Q: The target is a RiboL-PSP-HEPN domain-containing protein from Alphaproteobacteria, possibly just one domain of it: MPADIETFYASHKAVVDFLIANEQPSFASDTNNNFRRSLVLAIASSFEHEISGIIAEIPRVHANANPIVVGLVEQKVIPRQYHTYFDWEKKNANKFFAMFGSEYAELAKSRVAADGDLDQAVKDFLALGDTRNRLVHLDYVNFDIEKTPDDIIAMYRSARKFVGFLRETLLKAADGDTEVEPAAAT

The starting minibinder is: MVKIKSIEVGDFLGEGEAEYEGKEISVDMVFFNDDGNIMYNPYLAVVDGIPMPVSKEIIAKFDEDLLKKVIKEVGEKAVELYKKYLEEKRR

A model of the two together, with the target as the first chain:
């Protein structure tokens, strides 16, 4: 069983190649078409898991794993809330940044504005999530993902920069922006 | 009767192995969340070592009812284990 999206993508391409090499081009075509759905669902599930995990680590990093704070986050912040964290149809993640206070929100917005690759990563992340939301509703019986698997994996690779940015800024203090005094900061 | 031999779950993928009517069948799936309901999307079956993409043509070739039954039973069990996996990972 693949452990990450890249090995999932590579493993699936190997199945398609096997079917072509064994004179099954119709099955290879069907497999590749179905793969677009599976790839988008897998990417979205992987991101949901990673971002929810980042949020779950916040009390451990910033609140000494206080069990009341851990309990609040695990019982109210994470369950069934992920899809509310973002405005999937927008081109920015400002709704999500605001969850962590105005100082973080201004930091994150400034960083996105200063880094075109990060700005693109946010857009690609949101577009993948929007596509996933359309797939899940099933009302889209004829919904067709026009992007190829290669296009989707490229969007995933771009969007990884956004997830990495969240891990860095939410779980580590940036020395250049703040001086942290744990006991004196109260 | 579908004899589920093993199920492995990870962060977003699952794989189940089963035996049914003399065949060894594995089912690969993606887990996803639909408004708080954990769902699965099967994407590959392996029947007696032969990879069978989950599609209409392949299912018809290898007995549609066989694959549908195995996929359903493996998938439902895998979702149960995946829910436990998520709970344990967040504790």
């Amino acid at each position: 069983m693949p452990a990450d999206i890249e090995t999932f993508y590579a493993s699936h391409k190997a199945v398609v190649d096997f079917l072509i090499a064994n004179e099954q081009p119709s099955f290879a075509s069907d497999t590749n078409n179905n793969f677009r759905r599976s790839l988008v669902l897998a990417i979205a599930s992987s991101f949901e898991h990673e971002i929810s995990g980042i949020i779950a680590e916040i009390p451990r990093v910033h609140a000494n794993a206080n069990p009341i704070v851990v309990g609040l986050v695990e019982q109210k912040v994470i369950p069934r809330q992920y899809h509310t964290y973002f405005d999937w149809e927008k081109k920015n993640a400002n709704k999500f940044f605001a969850m962590f206070g105005s100082e973080y929100a201004e930091l994150a917005k400034s960083r996105v504005a200063a880094d075109g690759d990060l700005d693109q990563a946010v857009k690609d992340f949101l577009a993948l999530g929007d596509t996933r939301n359309r797939l899940v509703h099933l009302d889209y019986v004829n919904f067709d993902i026009e992007k190829t698997p290669d296009d989707i994996i490229a969007m995933y690779r771009s969007a990884r920069k956004f997830v990495g940015f969240l891990r860095e800024t939410l779980l580590k203090a940036a020395d250049g922006d703040t001086e942290v005094e744990p006991a004196a900061a109260t | 009767m579908v004899k589920i031999k093993s199920i492995e779950v990870g962060d977003f993928l699952g794989e189940g192995e089963a035996e049914y009517e003399g065949k060894e069948i594995s089912v690969d799936m993606v887990f996803f969340n639909d408004d708080g309901n954990i769902m699965y999307n099967p994407y590959l079956a392996v029947v007696d070592g032969i990879p069978m993409p989950v599609s209409k043509e392949i299912i018809a070739k290898f007995d549609e009812d066989l694959l549908k039954k195995v996929i359903k039973e493996v998938g439902e069990k895998a979702v149960e284990l995946y829910k436990k996996y998520l709970e344990e990972k967040r504790r």

A: All structures and binding effects discussed here come from computational prediction, not from measurement.

Q: The binder's loop residue F12 rests against target D4, I5, A42, S45 and S46. Does F12W impair predicted binding?

A: No, modelled binding is left intact, and the starting design remains the template, the best design so far. Tryptophan keeps those contacts and also reaches target F8, so the extra bulk seems tolerated but unrewarded.

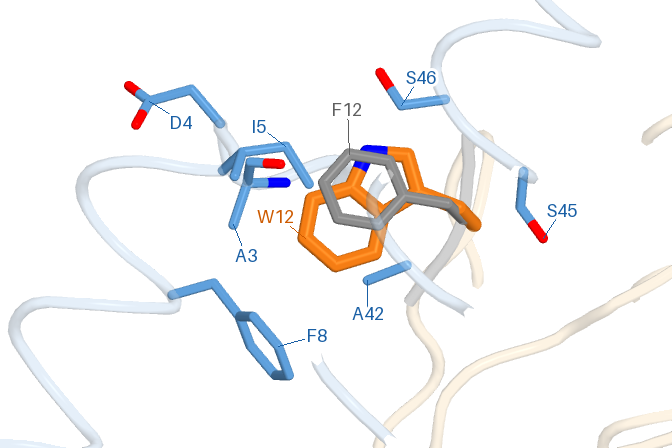
F12W beside target D4, I5, F8, A42, S45 and S46, with the old side chain gray, the new one orange and target residues blue. Only one of the repeated predictions is pictured each time, with dashes for its possible hydrogen bonds; the discussion ignores those that don't recur across predictions.

Q: Binder D63, in a loop, has no lasting contact with the target. Hypothetically, would D63N make binding worse or better?

A: Neither, by prediction, so the swap is not kept. Asparagine also stays clear of the target, which probably makes the lost charge unimportant.

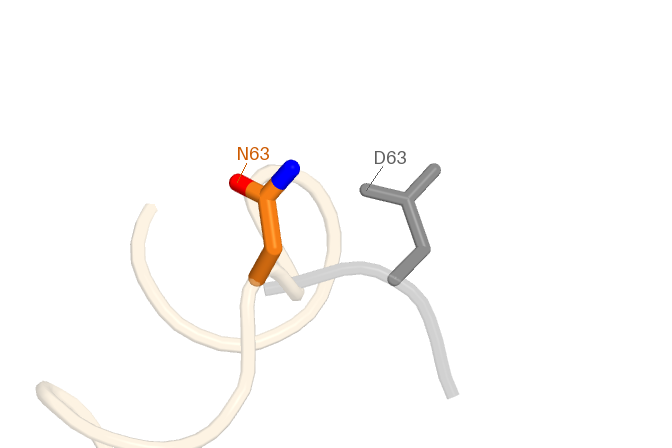
D63N, with the old binder laid onto the new pose and no target residue near enough to draw.

Q: In the binder's second helix, K89 leans on target H49, while R90 only grazes target S52, R60, E74 and I78. Suppose K89R/R90S were introduced. What would happen?

A: Probably little change in predicted binding, and the template stays. R89 adds a hydrogen bond to target H49, and S90 just brushes target E74. These peripheral contacts seem to matter little, unless the swaps offset each other.

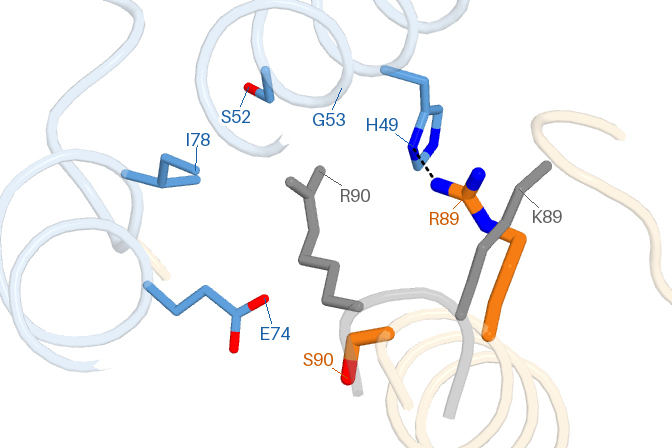
K89R/R90S near target H49, S52, E74 and I78.

Q: Y43, on the binder's fourth strand, lies against target F8. Would Y43R tighten or loosen the grip?

A: Tighten it, the prediction says, and this mutant becomes the template. Arginine keeps target F8 and adds F35 and S38, while binder F12 and V30 also settle onto F8. A long, flexible side chain with a polar tip may suit this partly aromatic, partly polar patch better than a rigid ring.

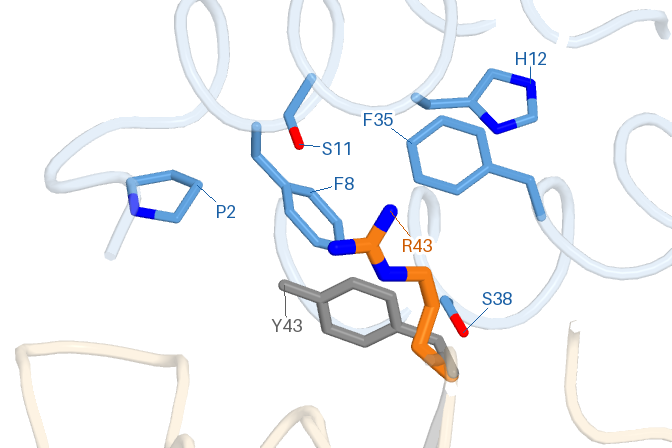
Y43R among target F8, H12, F35 and S38.

Q: E8, on the binder's first strand, touches target M1. Does E8W sacrifice binding strength?

A: Yes, predicted strength drops, so E8 stays. Tryptophan only skims target M1 and A3, and binder L13 loses hold of M1 too. The bulky ring may disturb how the target's N-terminus lies against the binder.

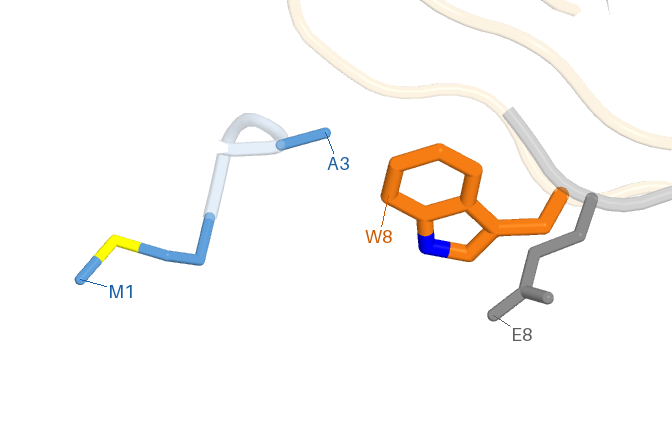
E8W beside target M1 and A3.

Q: Binder D11 makes a backbone hydrogen bond to target H49, and V54, in another loop, hardly reaches target N34. Does D11Q/V54N impair binding?

A: Yes, computed binding is impaired, and the pair is dropped. Q11 rests on target H49 without that bond, and binder Y82 loses its own bond to H49. N54 gains nothing, and binder E57 comes near the like-charged target D30. These changes could explain the loss, but neither swap can be singled out.

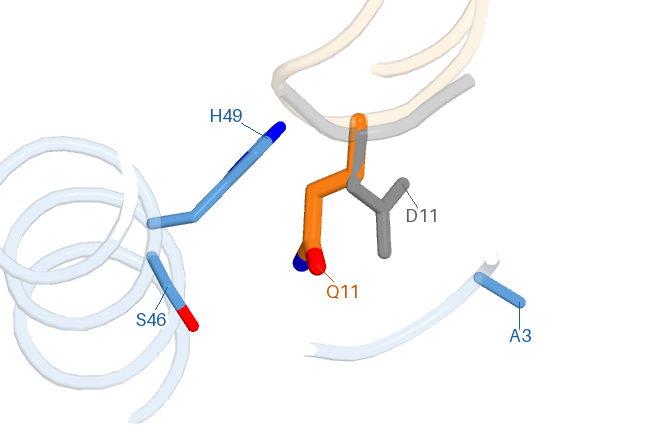
D11Q near target A3, S46 and H49.

Q: I58, in the binder's first helix, sits against target D30. Would I58Y make the binder worse or better?

A: Neither is expected, and the template keeps isoleucine. Tyrosine meets target F27 instead of D30, apparently an even trade.

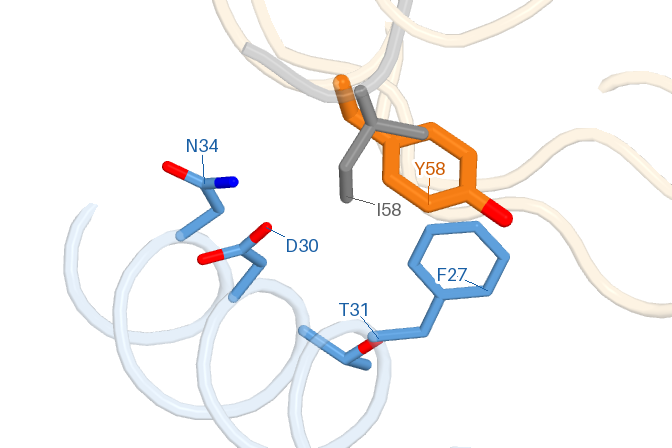
I58Y near target F27, D30, T31 and N34.

Q: Binder F12 now contacts target D4, I5, F8 and A42, and Y82, in the second helix, hydrogen-bonds to target H49. Suppose we introduce F12L/Y82F?

A: Predicted binding weakens drastically, and the mutant is discarded. No reliable bound arrangement emerges, so there are no new contacts to read. Phenylalanine lacks the hydroxyl that presumably bonds to target H49, but the leucine could equally be responsible.

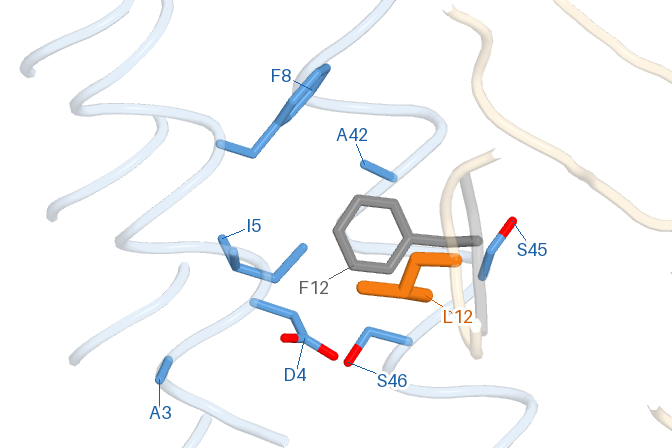
F12L with target D4, I5, F8, A42, S45 and S46.

Q: Binder R43 lies against target F8, F35 and S38. Would R43L tighten or loosen the grip?

A: Loosen it greatly in the model, so arginine stays. Leucine retains target F8 and S38 but misses F35. Binder F12 and V30 slip off target F8, and L13 off target M1. A branched, wholly nonpolar side chain seems a poor match here, despite the aromatic neighbours.

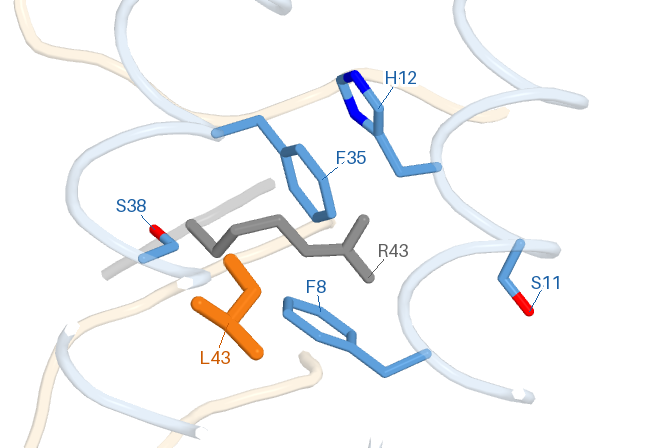
R43L among target F8, H12, F35 and S38.

Q: Binder F12 covers target D4, I5, F8 and A42, and loop residue P53 touches target F27 and T31. Does F12I/P53Y sacrifice strength?

A: Yes, a great deal by prediction, and neither swap is kept. I12 gives up target D4 and F8 for S45 and S46, while Y53 trades target F27 for V15. Binder E8 and P51 lose their contacts with target M1 and V15, respectively. Removing proline may unsettle its loop, though the swaps cannot be separated.

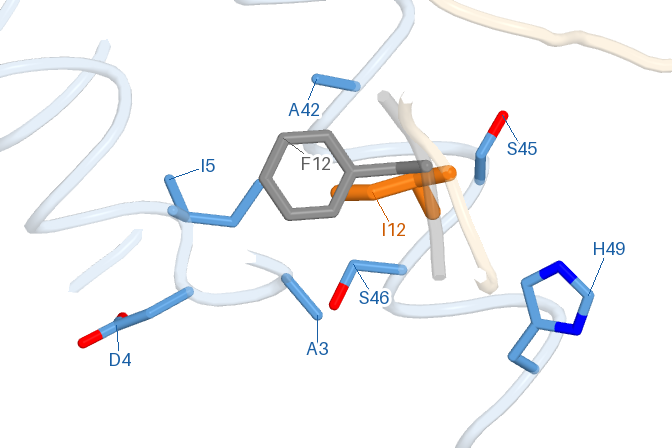
F12I near target I5, A42, S45 and S46.

Q: L13, on the binder's second strand, nestles against target M1, P2 and F8, and R43 against target F8, F35 and S38. Does L13T/R43H impair binding?

A: Yes, modelled binding suffers, and the template is unchanged. T13 reaches only target F8. H43 loses target F35 but hydrogen-bonds to S38 and, through its backbone, to N34. Binder D11 and Y82 both lose their bonds to target H49. The lost contacts may outweigh the new ones, with the blame unresolved between the swaps.

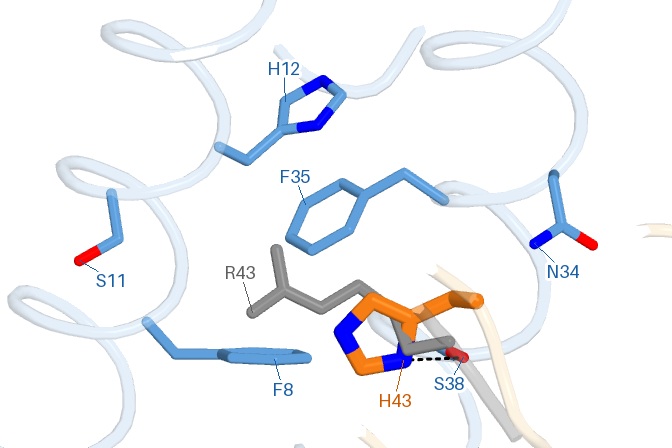
R43H among target F8, N34, F35 and S38.

Q: Take binder F12, on target D4, I5, F8 and A42, together with R43, on target F8, F35 and S38. Would F12V/R43S make binding worse or better?

A: Better, as predicted, and this becomes the template. V12 sits on target S45 and S46. S43 touches target F8 and H12, hydrogen-bonds to H12, and makes a backbone bond to N34. Binder E15 gains a bond to the backbone of target M1. Smaller side chains may let these polar contacts form, but the credit belongs to the pair.

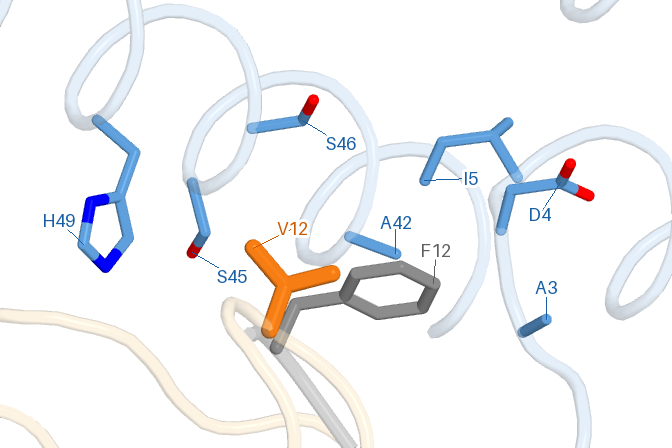
F12V near target A42, S45 and S46.

Q: E15, on the binder's second strand, touches target M1 and has that bond to its backbone. Suppose E15L were introduced?

A: Little change is predicted, so E15 stays. Leucine still touches target M1 but cannot make the bond, which suggests the bond is dispensable or that nonpolar contact compensates.

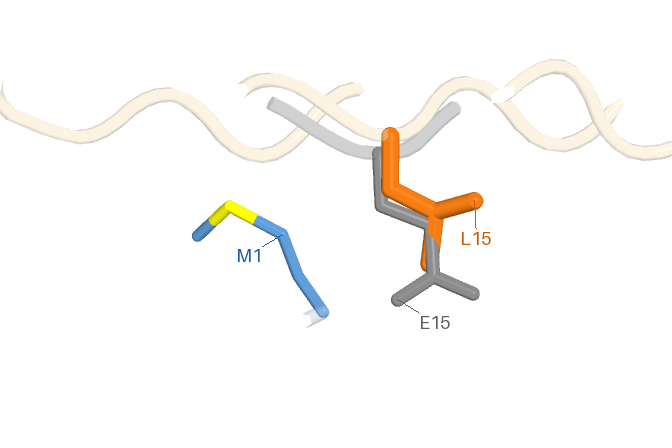
E15L beside target M1.

Q: K68, in the binder's second helix, makes no persistent target contact. Would K68D tighten or loosen the grip?

A: Neither, in the model, and it is not adopted. Aspartate is also out of reach, which probably explains why reversing the charge does so little.

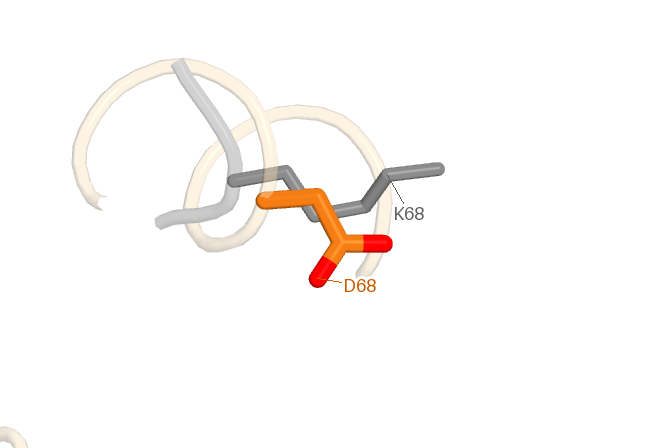
K68D, with no target residue near enough to draw.

Q: N41, on the binder's fourth strand, hydrogen-bonds to target S38 and touches L41, while binder I58 now rests on target F27. Does N41H/I58E sacrifice strength?

A: No, predicted strength improves, making this the new template. H41 hydrogen-bonds to both target N34 and S38, and lies against S38 and L41. E58 sits by target D30, an unpromising pairing of like charges, and binder V54 loses a backbone bond to target N34. The histidine is the more plausible source of the gain, but it is never tried alone.

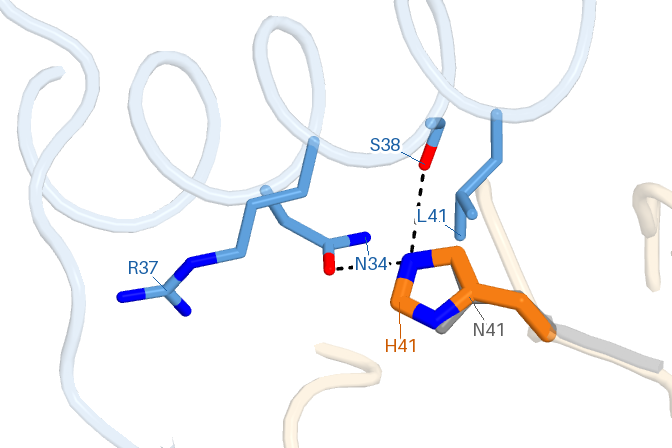
N41H among target N34, R37, S38 and L41.

Q: I50, on the binder's fifth strand, has no regular contact with the target. Does I50F impair binding?

A: No, computed binding is about the same, and the template stands. Phenylalanine reaches target F18, L19, Q24 and F27, but binder S43 and L44 lose target H12. Gains at one patch may be cancelled by losses at the other.

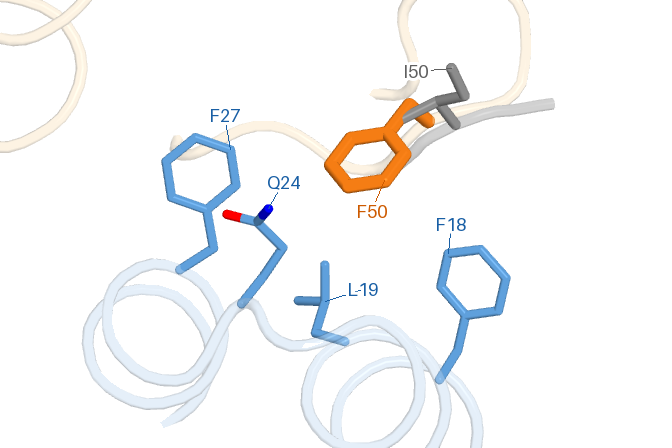
I50F against target F18, L19, Q24 and F27.

Q: Binder V54 scarcely meets target N34, and F62, in the first helix, has no stable target contact. Would V54T/F62H make binding worse or better?

A: Neither, according to the prediction, so both are left out. T54 hydrogen-bonds to target N34 and H62 touches target F27. The contacts do not explain why this brings no gain.

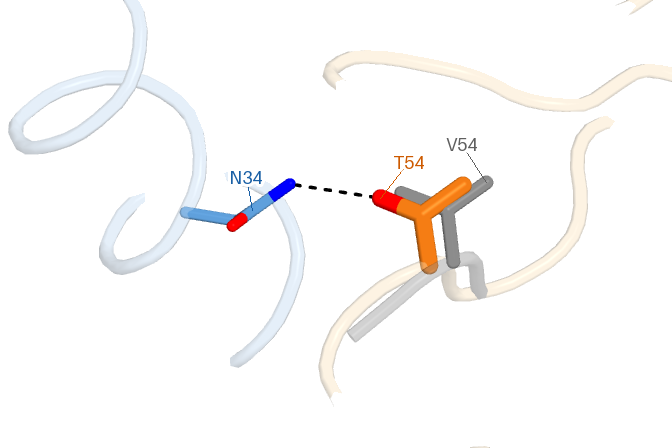
V54T beside target N34.

Q: Binder D11 touches target H49 and bonds to it through the backbone, while I50 stays off the target. Suppose D11P/I50F were introduced?

A: Probably little change in modelled binding, and the template is retained. P11 barely reaches target H49, and F50 again meets target F18, L19 and F27. Since I50F alone is also neutral, D11's bond appears not to be essential.

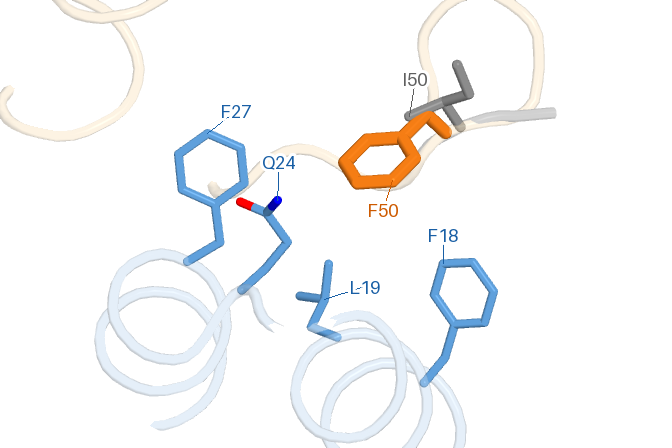
I50F near target F18, L19, Q24 and F27.

Q: Which design comes out best overall?

A: The one carrying F12V/N41H/Y43S/I58E relative to the start. It is predicted to bind far better, with a confidently modelled interface: MVKIKSIEVGDVLGEGEAEYEGKEISVDMVFFNDDGNIMYHPSLAVVDGIPMPVSKEEIAKFDEDLLKKVIKEVGEKAVELYKKYLEEKRR

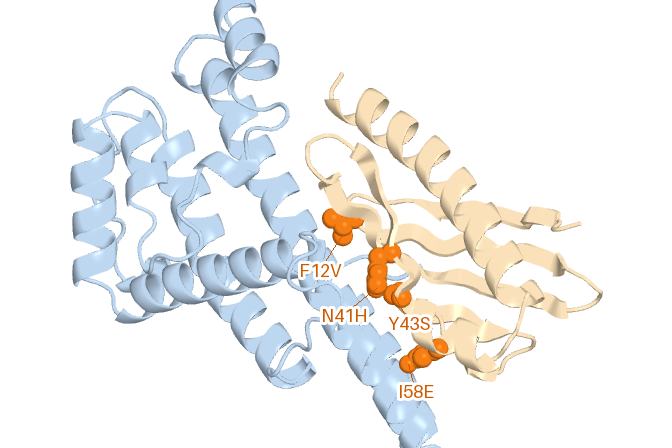
The final complex, with the target pale blue, the binder pale orange and side chains that differ from the start as orange spheres.

Q: What does this target want from a binder?

A: The predictions favor nonpolar packing interlaced with hydrogen bonds. Binder L13 and V30 cover target F8, V30 and F32 meet target L41, and L44, P51 and P53 line target V15, F18 and F27. The backbones of binder F31 and N33 bond to target S45 and R132. Most of these positions are never varied, so their importance is inferred from the structure.

The clearest preference is at binder position 43, where arginine beats tyrosine and far outdoes leucine. Serine there, bonding to target H12, does better still when paired with valine at 12. Histidine at binder 41, bridging target N34 and S38, is favored in company with E58, which lies near target D30, as does the salt-bridging binder K61.

The predictions argue against leucine at binder 43 and tryptophan at 8. They also suggest keeping binder L13, P53 and Y82, though each is replaced only alongside another swap. Added aromatic bulk at binder 12, 50 or 58, and charge changes away from the interface, bring no predicted benefit.